The target was a polyketide cyclase from Pseudomonadota, or possibly one domain of it.

Target sequence: MSFMADDCVFEANAGPDVSGTVFRGRDEVRRGFMRAWQAFPDARWSDARHFISGDRGCSEWIFSGTGVDGKIIEVAGCDLFRFQGDKIAVKNSFRKHRS

Starting minibinder: DDDDDDDDDDDEQFYKQLLHLALIALLRKFSRKDSSVDEVFDELVSILEEAFDEKDTYEELMKEMKYVKDKLEGGKISAEEFIDEMWDILISQ

Computed backbone of the complex, before any changes:
């Protein structure tokens, strides 16, 4: 967690709010990351491409995994980053929804 | 910090999150010329040393990472391509 700001924010790809489920501060953000892995123990982020522009960054990837209900998902998605100084202040995650 | 969950969780998957954060933060430092290639490389190595106990796994990853570092220093790949290849080595397993 040393790369995250003390007052960092993780905005998950899903949840009840406009920005999904929002985790604030290093402790909540750490727990949010752990919950994502628990939902998809075989989660994989592949074909990643990254870029940085000023105080913003992006990681684009393909997410795949098997949910606890046995459903297999494979979707494109991304993380949008905002920096504060040398640290990540916000990680904002998105995934495609397949209907 | 939920200590109970850390001991029972997929530690391998959690370190991949830390490496992802590290790769992005270091890419930004490098693009701003705030860090040298050697400093970025050393920081990634430090994270691996904390994540892996097995010397053979660690040495194999170091060999792959050094090859990619050499390509960056030789001007064969960009900073973004360096991070993409590091992702493949460290995270996409």
């Amino acid at each position: 967690m040393s790369f995250m700001a003390d007052d960092c924010v993780f905005e998950a790809n899903a949840g009840p709010d406009v920005s999904g489920t929002v985790f604030r501060g290093r402790d909540e953000v750490r727990r949010g990351f752990m919950r994502a892995w628990q939902a998809f123990p075989d989660a994989r982020w592949s074909d990643a491409r990254h870029f940085i522009s000023g105080d913003r960054g992006c990681s684009e990837w393909i997410f795949s995994g098997t949910g606890v209900d046995g459903k297999i998902i494979e979707v494109a998605g991304c993380d949008l980053f905002r920096f504060q100084g040398d640290k990540i202040a916000v990680k904002n995650s998105f995934r495609k929804h397949r209907s | 910090d939920d200590d109970d969950d850390d001991d029972d969780d997929d530690d391998e998957q959690f370190y991949k999150q830390l490496l992802h954060l590290a790769l992005i933060a270091l890419l930004r430092k490098f693009s701003r010329k705030d860090s040298s290639v050697d400093e970025v490389f050393d920081e990634l190595v430090s994270i691996l040393e904390e994540a892996f106990d097995e010397k053979d796994t660690y040495e194999e990853l170091m060999k792959e990472m050094k090859y990619v570092k050499d390509k960056l220093e030789g001007g064969k790949i960009s900073a973004e391509e360096f991070i993409d290849e590091m992702w493949d080595i460290l995270i996409s397993q």

None of these binders was made or assayed, and all structures and effects on binding are predictions.

The first variant, D34K, ranked about level with the starting design. The binder's loop residue Asp34 had sat near the like-charged Asp86 of the target. Lysine removed that pairing but hardly reached Asp86, and binder Gln13 lost a backbone hydrogen bond to target Trp37. The starting design remained the parent.

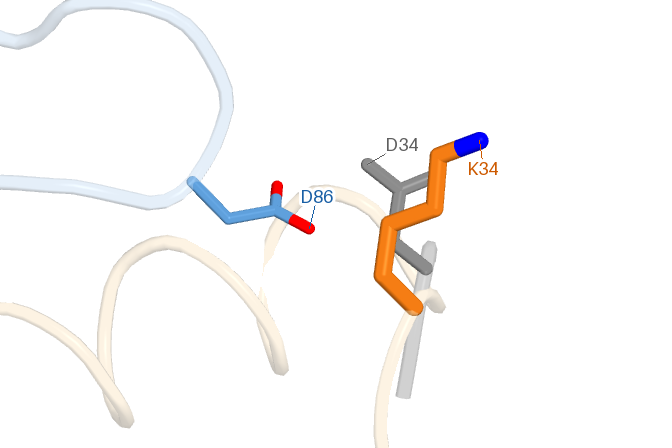
D34K beside target Asp86, with the old side chain in gray, the new one in orange and the target in blue. In every panel, a dashed line is a polar contact in that particular model; the text follows the consensus of the predictions, so the two can differ.

E80S with W87H, both in helix 4, came out ahead in the prediction and became the parent. Binder Glu80 had only grazed target His50 and Phe51, whereas the short serine hydrogen-bonded to the His50 backbone. Binder His87 lay against target Trp45, Ala48 and His50 as the tryptophan had, though without its hydrogen bond to the Trp45 backbone. Binder His20 also switched its hydrogen bond from target Ser59 to His50. New bonds around His50 may explain the gain, but neither mutation was tried alone.

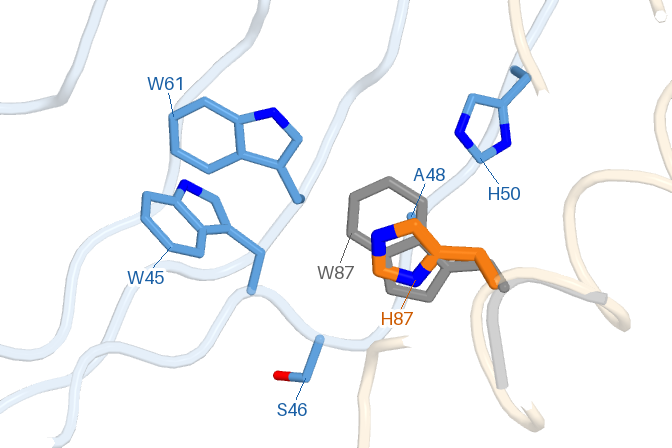
W87H with target Trp45, Ser46, Ala48, His50 and Trp61.

Combining H20F and L27W in helix 1 was predicted to impair binding. Binder Phe20 rested on target Ser59 and Phe81 but could not form the histidine's hydrogen bond to His50. Binder Trp27 extended the leucine's contact with target Ile52 to His50 and Phe51, while binder Asp84 lost a hydrogen bond to His50 and its contact with Arg49. The added aromatic packing apparently did not make up for the polar contacts, and the parent was kept.

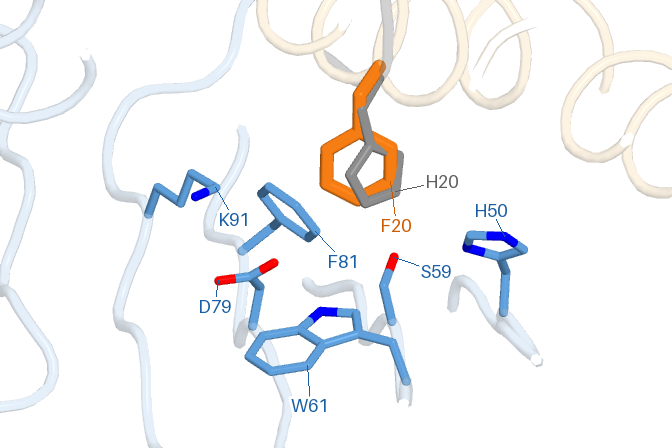
H20F among target His50, Ser59, Trp61, Asp79, Phe81 and Lys91.

With D84E and S92D, predicted affinity decreased sharply, and the pair was dropped. Binder Asp84, in helix 4, had lain against target Arg49 and hydrogen-bonded to both the backbone and the side chain of His50. Glutamate, with the same charge but one more carbon, kept none of this. In the binder's final loop, Asp92 gained a salt bridge to target Arg44 but lacked the serine's bond to the Trp45 backbone. The lost His50 bonds were a plausible cause, although the two mutations were not separated.

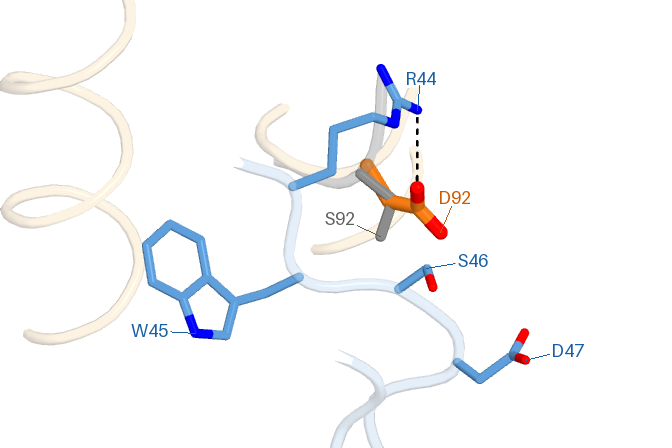
S92D beside target Arg44, Trp45, Ser46 and Asp47.

A25G left the ranking essentially unchanged and was not adopted. The methyl group of binder Ala25, in helix 1, had rested on target Phe3, which glycine scarcely reached. This small contact seemed dispensable, perhaps because binder Ala22, Leu26 and Ile47 also met that ring.

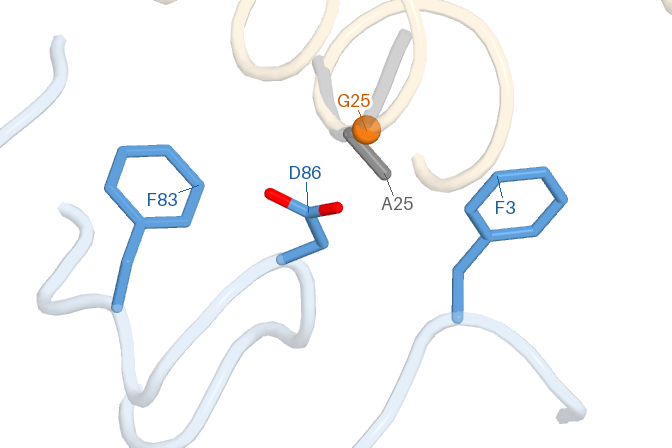
A25G near target Phe3, Phe83 and Asp86.

The I91P variant was far inferior by the score and was discarded. Binder Ile91 had only brushed target Arg44 and Trp45, and proline made no lasting contact. The larger losses were in its neighbors: binder His87 left target Trp45, and binder Ser92 lost both its bond to the Trp45 backbone and its contact with Ser46. Proline lacks a backbone NH and restricts the chain, so it probably distorted the end of helix 4.

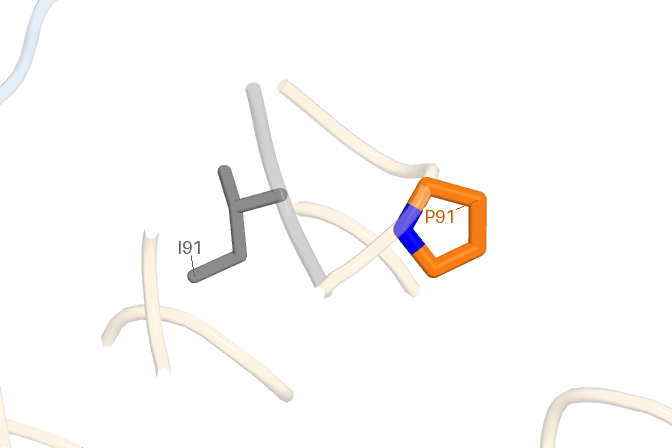
I91P, with the old binder laid onto the new pose and no target residue near enough to be drawn.

R28E together with S80D ranked much lower than the parent, which stayed in place. From helix 1, binder Arg28 had hydrogen-bonded to the backbone of target Gly54 and Gly85. Glutamate lay against Ile52 and Phe83, but a carboxylate cannot donate hydrogen bonds to backbone carbonyls. Binder Asp80 likewise lost the serine's bond to the target His50 backbone. The salt bridge to target Asp86 passed from binder Arg32 to Lys29. Either lost donor could have accounted for the decline.

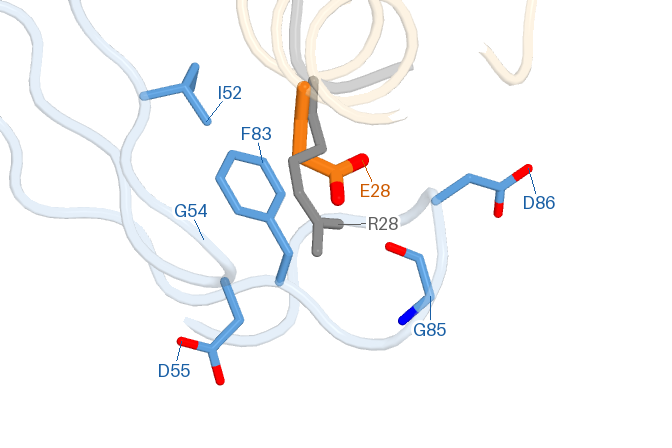
R28E with target Ile52, Gly54, Asp55, Phe83, Gly85 and Asp86.

For A22S with Q93N, the prediction showed no real difference, so the parent was retained. Binder Ser22 sat on target Phe3 much as alanine had. At the binder's C terminus, Asn93 gave up the backbone hydrogen bond that Gln93 had made to target Arg44. A small hydroxyl beside Phe3 and a looser chain end both appeared tolerable.

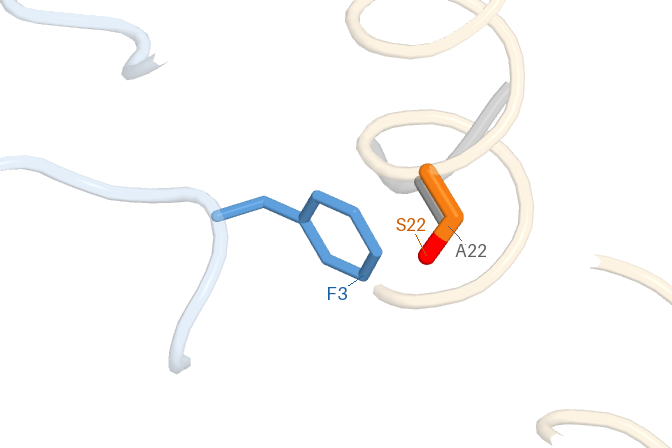
A22S against target Phe3.

Predicted affinity increased with Q13R and S31Q, and this variant became the parent. Binder Arg13, in helix 1, kept the glutamine's contact with target Trp37 and its hydrogen bond to the Pro41 backbone. It lost the backbone bond to Trp37 but also packed against Pro41, a surface suited to arginine's long side chain. Binder Gln31, like the serine before it, only skimmed target Ile52. Elsewhere, binder Gln17 regained a hydrogen bond to target Lys91, and binder Phe14 exchanged target Phe33 for Met1. The contacts pointed more to Arg13 than to Gln31, but no variant isolated it.

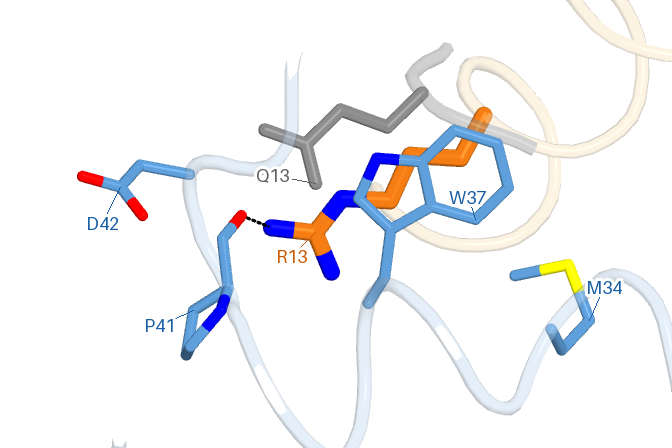
Q13R beside target Met34, Trp37, Pro41 and Asp42.

A22D came out behind in the prediction and was set aside. The aspartate still touched target Phe3, but binder Ile47 lost its contact with that ring. Binder Gln17 and His20 lost their hydrogen bonds to target Lys91 and His50, and both now lay against Trp45. Since serine had been tolerated here, the likely problem was a larger, charged group on an aromatic surface, which may have displaced helix 1.

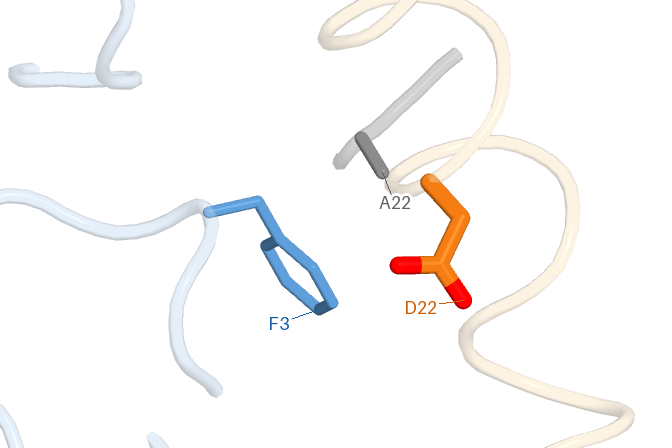
A22D against target Phe3.

S92A neither raised nor lowered the ranking appreciably, and the parent kept its serine. Binder Ala92 preserved the backbone hydrogen bond to target Arg44 and the contact with Ser46, losing only the bond to the Trp45 backbone. That bond therefore seemed to matter little, which shifted suspicion toward D84E in the earlier D84E and S92D pair.

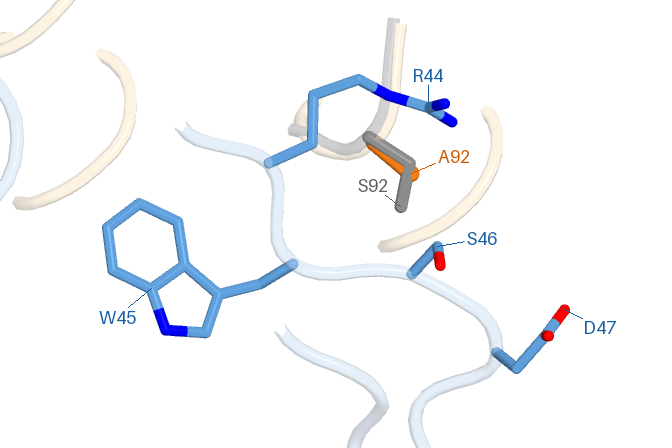
S92A beside target Arg44, Trp45, Ser46 and Asp47.

D34K, tried again on the current parent, was predicted to improve binding and was carried forward. This time the lysine replaced the like-charge pairing with a salt bridge to target Asp86, and binder Arg32 added a hydrogen bond to the target Gly85 backbone. These gains apparently outweighed the lost contacts of binder Leu27 with target Ile52 and binder Ser92 with the Trp45 backbone. The charge reversal thus seemed to help only when the lysine reached its partner. The contacts did not show why it did so in this background.

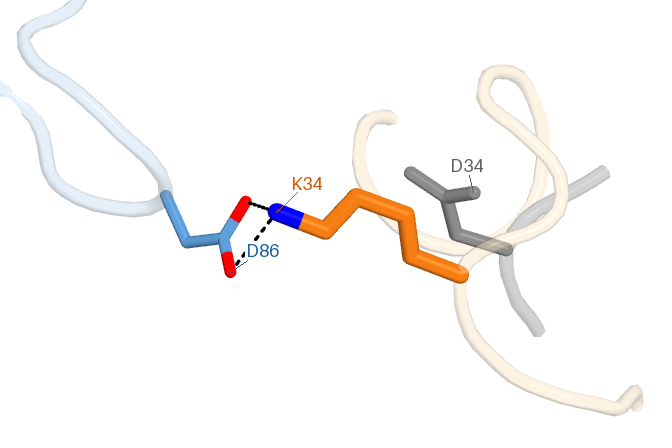
D34K beside target Asp86.

The variant carrying L21V and I83A fell far behind in the prediction and was not kept. Binder Leu21, in the middle of helix 1, had nestled among target Met4, Phe33 and Ile88. The shorter, β-branched valine lost that hydrophobic cluster and met Lys91 instead. Binder Ala83 still touched target His50, as the isoleucine had, but binder His20 lost its bond to His50 and Arg13 its bond to the Pro41 backbone. Underfilling the Leu21 site was the more evident explanation, though trimming Ile83 may have contributed.

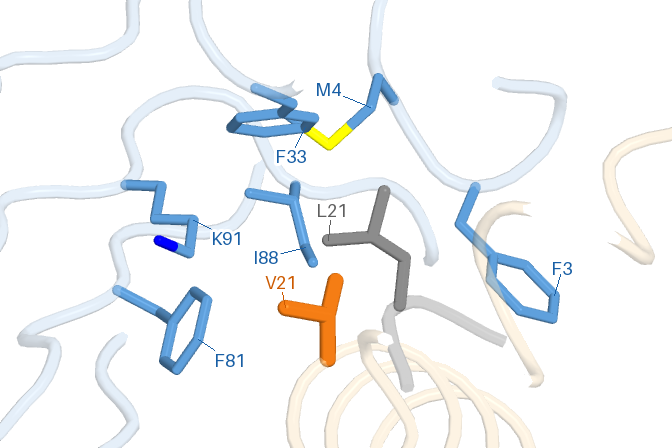
L21V among target Phe3, Met4, Phe33, Phe81, Ile88 and Lys91.

D84S ranked lower, leaving the parent unchanged. The serine hydrogen-bonded to the backbone of target Ala48, in place of the aspartate's bonds to His50 and its contact with Arg49. Binder His20 lost its bond to His50 as well. Neither serine nor the longer glutamate had held His50, suggesting that this position needed both the carboxylate and the reach of aspartate.

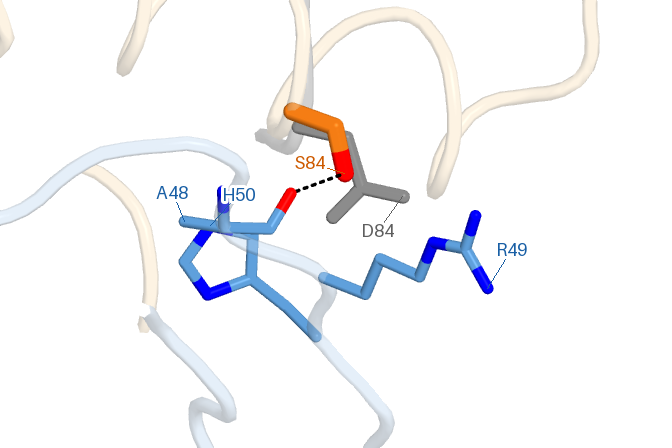
D84S beside target Ala48, Arg49 and His50.

L18D with A51G was inferior by the score and was also left out. Binder Leu18 had lain against target Met1, whereas the aspartate only grazed Trp37. Binder His20 lost its bonds to target His50 and Ser59, and Arg13 its bond to the Pro41 backbone. Putting a charge in place of a hydrophobic contact may have shifted helix 1. Binder position 51 had no stable target contact before or after, although glycine could have loosened helix 2.

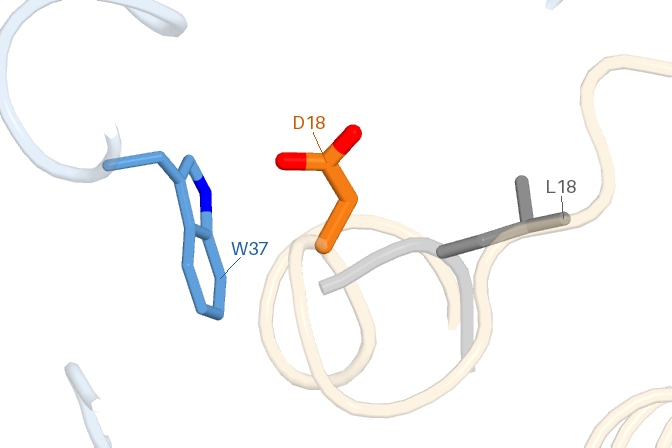
L18D near target Trp37, with the old binder laid onto the new pose.

Pairing Q17I with L18D was predicted to impair binding severely, and the parent was retained. Binder Gln17 had packed against target Phe33 and hydrogen-bonded to Lys91. Isoleucine did neither and only brushed Trp37. Binder Asp18 formed a salt bridge with target Lys91 but gave up Met1, as did binder Phe14, and Arg13 lost its hold on target Trp37 and Pro41. The salt bridge evidently did not compensate for this rearrangement. Both variants containing Asp18 had ranked lower, but each included a second mutation.

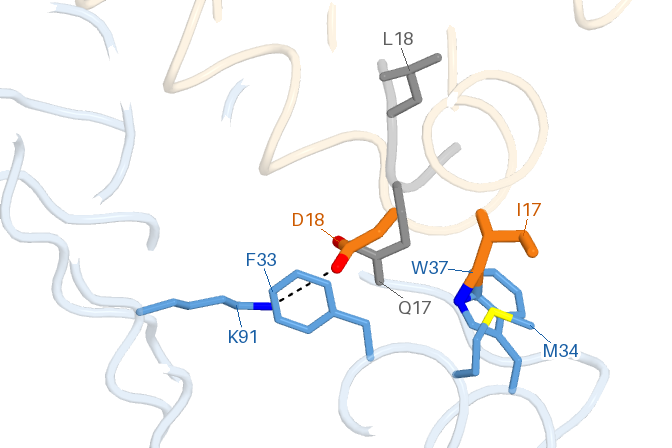
Q17I and L18D with target Phe33, Met34, Trp37 and Lys91, the old binder laid onto the new pose.

The best design overall carried Q13R, S31Q, D34K, E80S and W87H. It ranked far higher than the starting design, and its interface was predicted with confidence.

Final sequence: DDDDDDDDDDDERFYKQLLHLALIALLRKFQRKKSSVDEVFDELVSILEEAFDEKDTYEELMKEMKYVKDKLEGGKISASEFIDEMHDILISQ

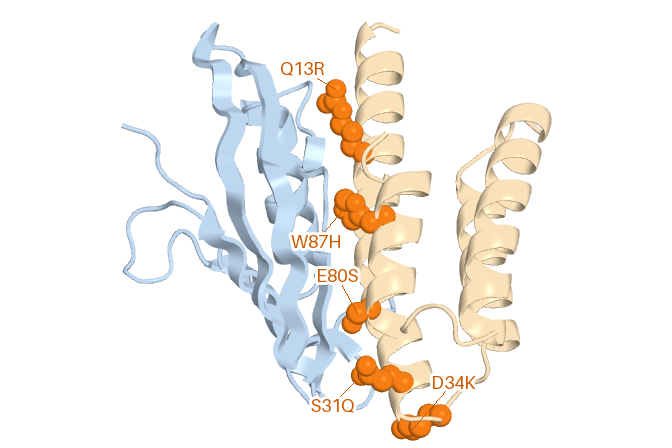
The final complex, with the target in pale blue, the binder in pale orange and the side chains that differ from the start as orange spheres.

Overall, the predictions favored a hydrophobic face on helix 1 supported by precisely placed polar groups. On that face, binder Leu21 filled the site formed by target Met4, Phe33 and Ile88, with Phe14 and Leu18 covering target Met1 and Ile24 meeting target His50, Phe81 and Phe83. Small, uncharged residues suited binder positions 22 and 25 beside target Phe3. Toward the start of the helix, the preferred design had Arg13 on target Trp37 and Pro41, and Gln17 bonding to target Lys91.

Around target His50, the predictions favored short hydrogen-bonding side chains at binder His20, Ser80 and especially Asp84, with His87 packed alongside. At the target's Gly54 and Gly85 loops they favored basic binder residues: Arg28 and Arg32 bonding to the backbone, and Arg32 and Lys34 pairing with target Asp86. Binder positions 92 and 93 tolerated conservative changes. The predictions argued against aspartate at binder position 22, glutamate or serine at 84, and proline at 91. On the less direct evidence of paired mutations, they also disfavored acidic residues at 18, 28 and 80, smaller side chains at 21 and 83, phenylalanine at 20 with tryptophan at 27, and isoleucine at 17.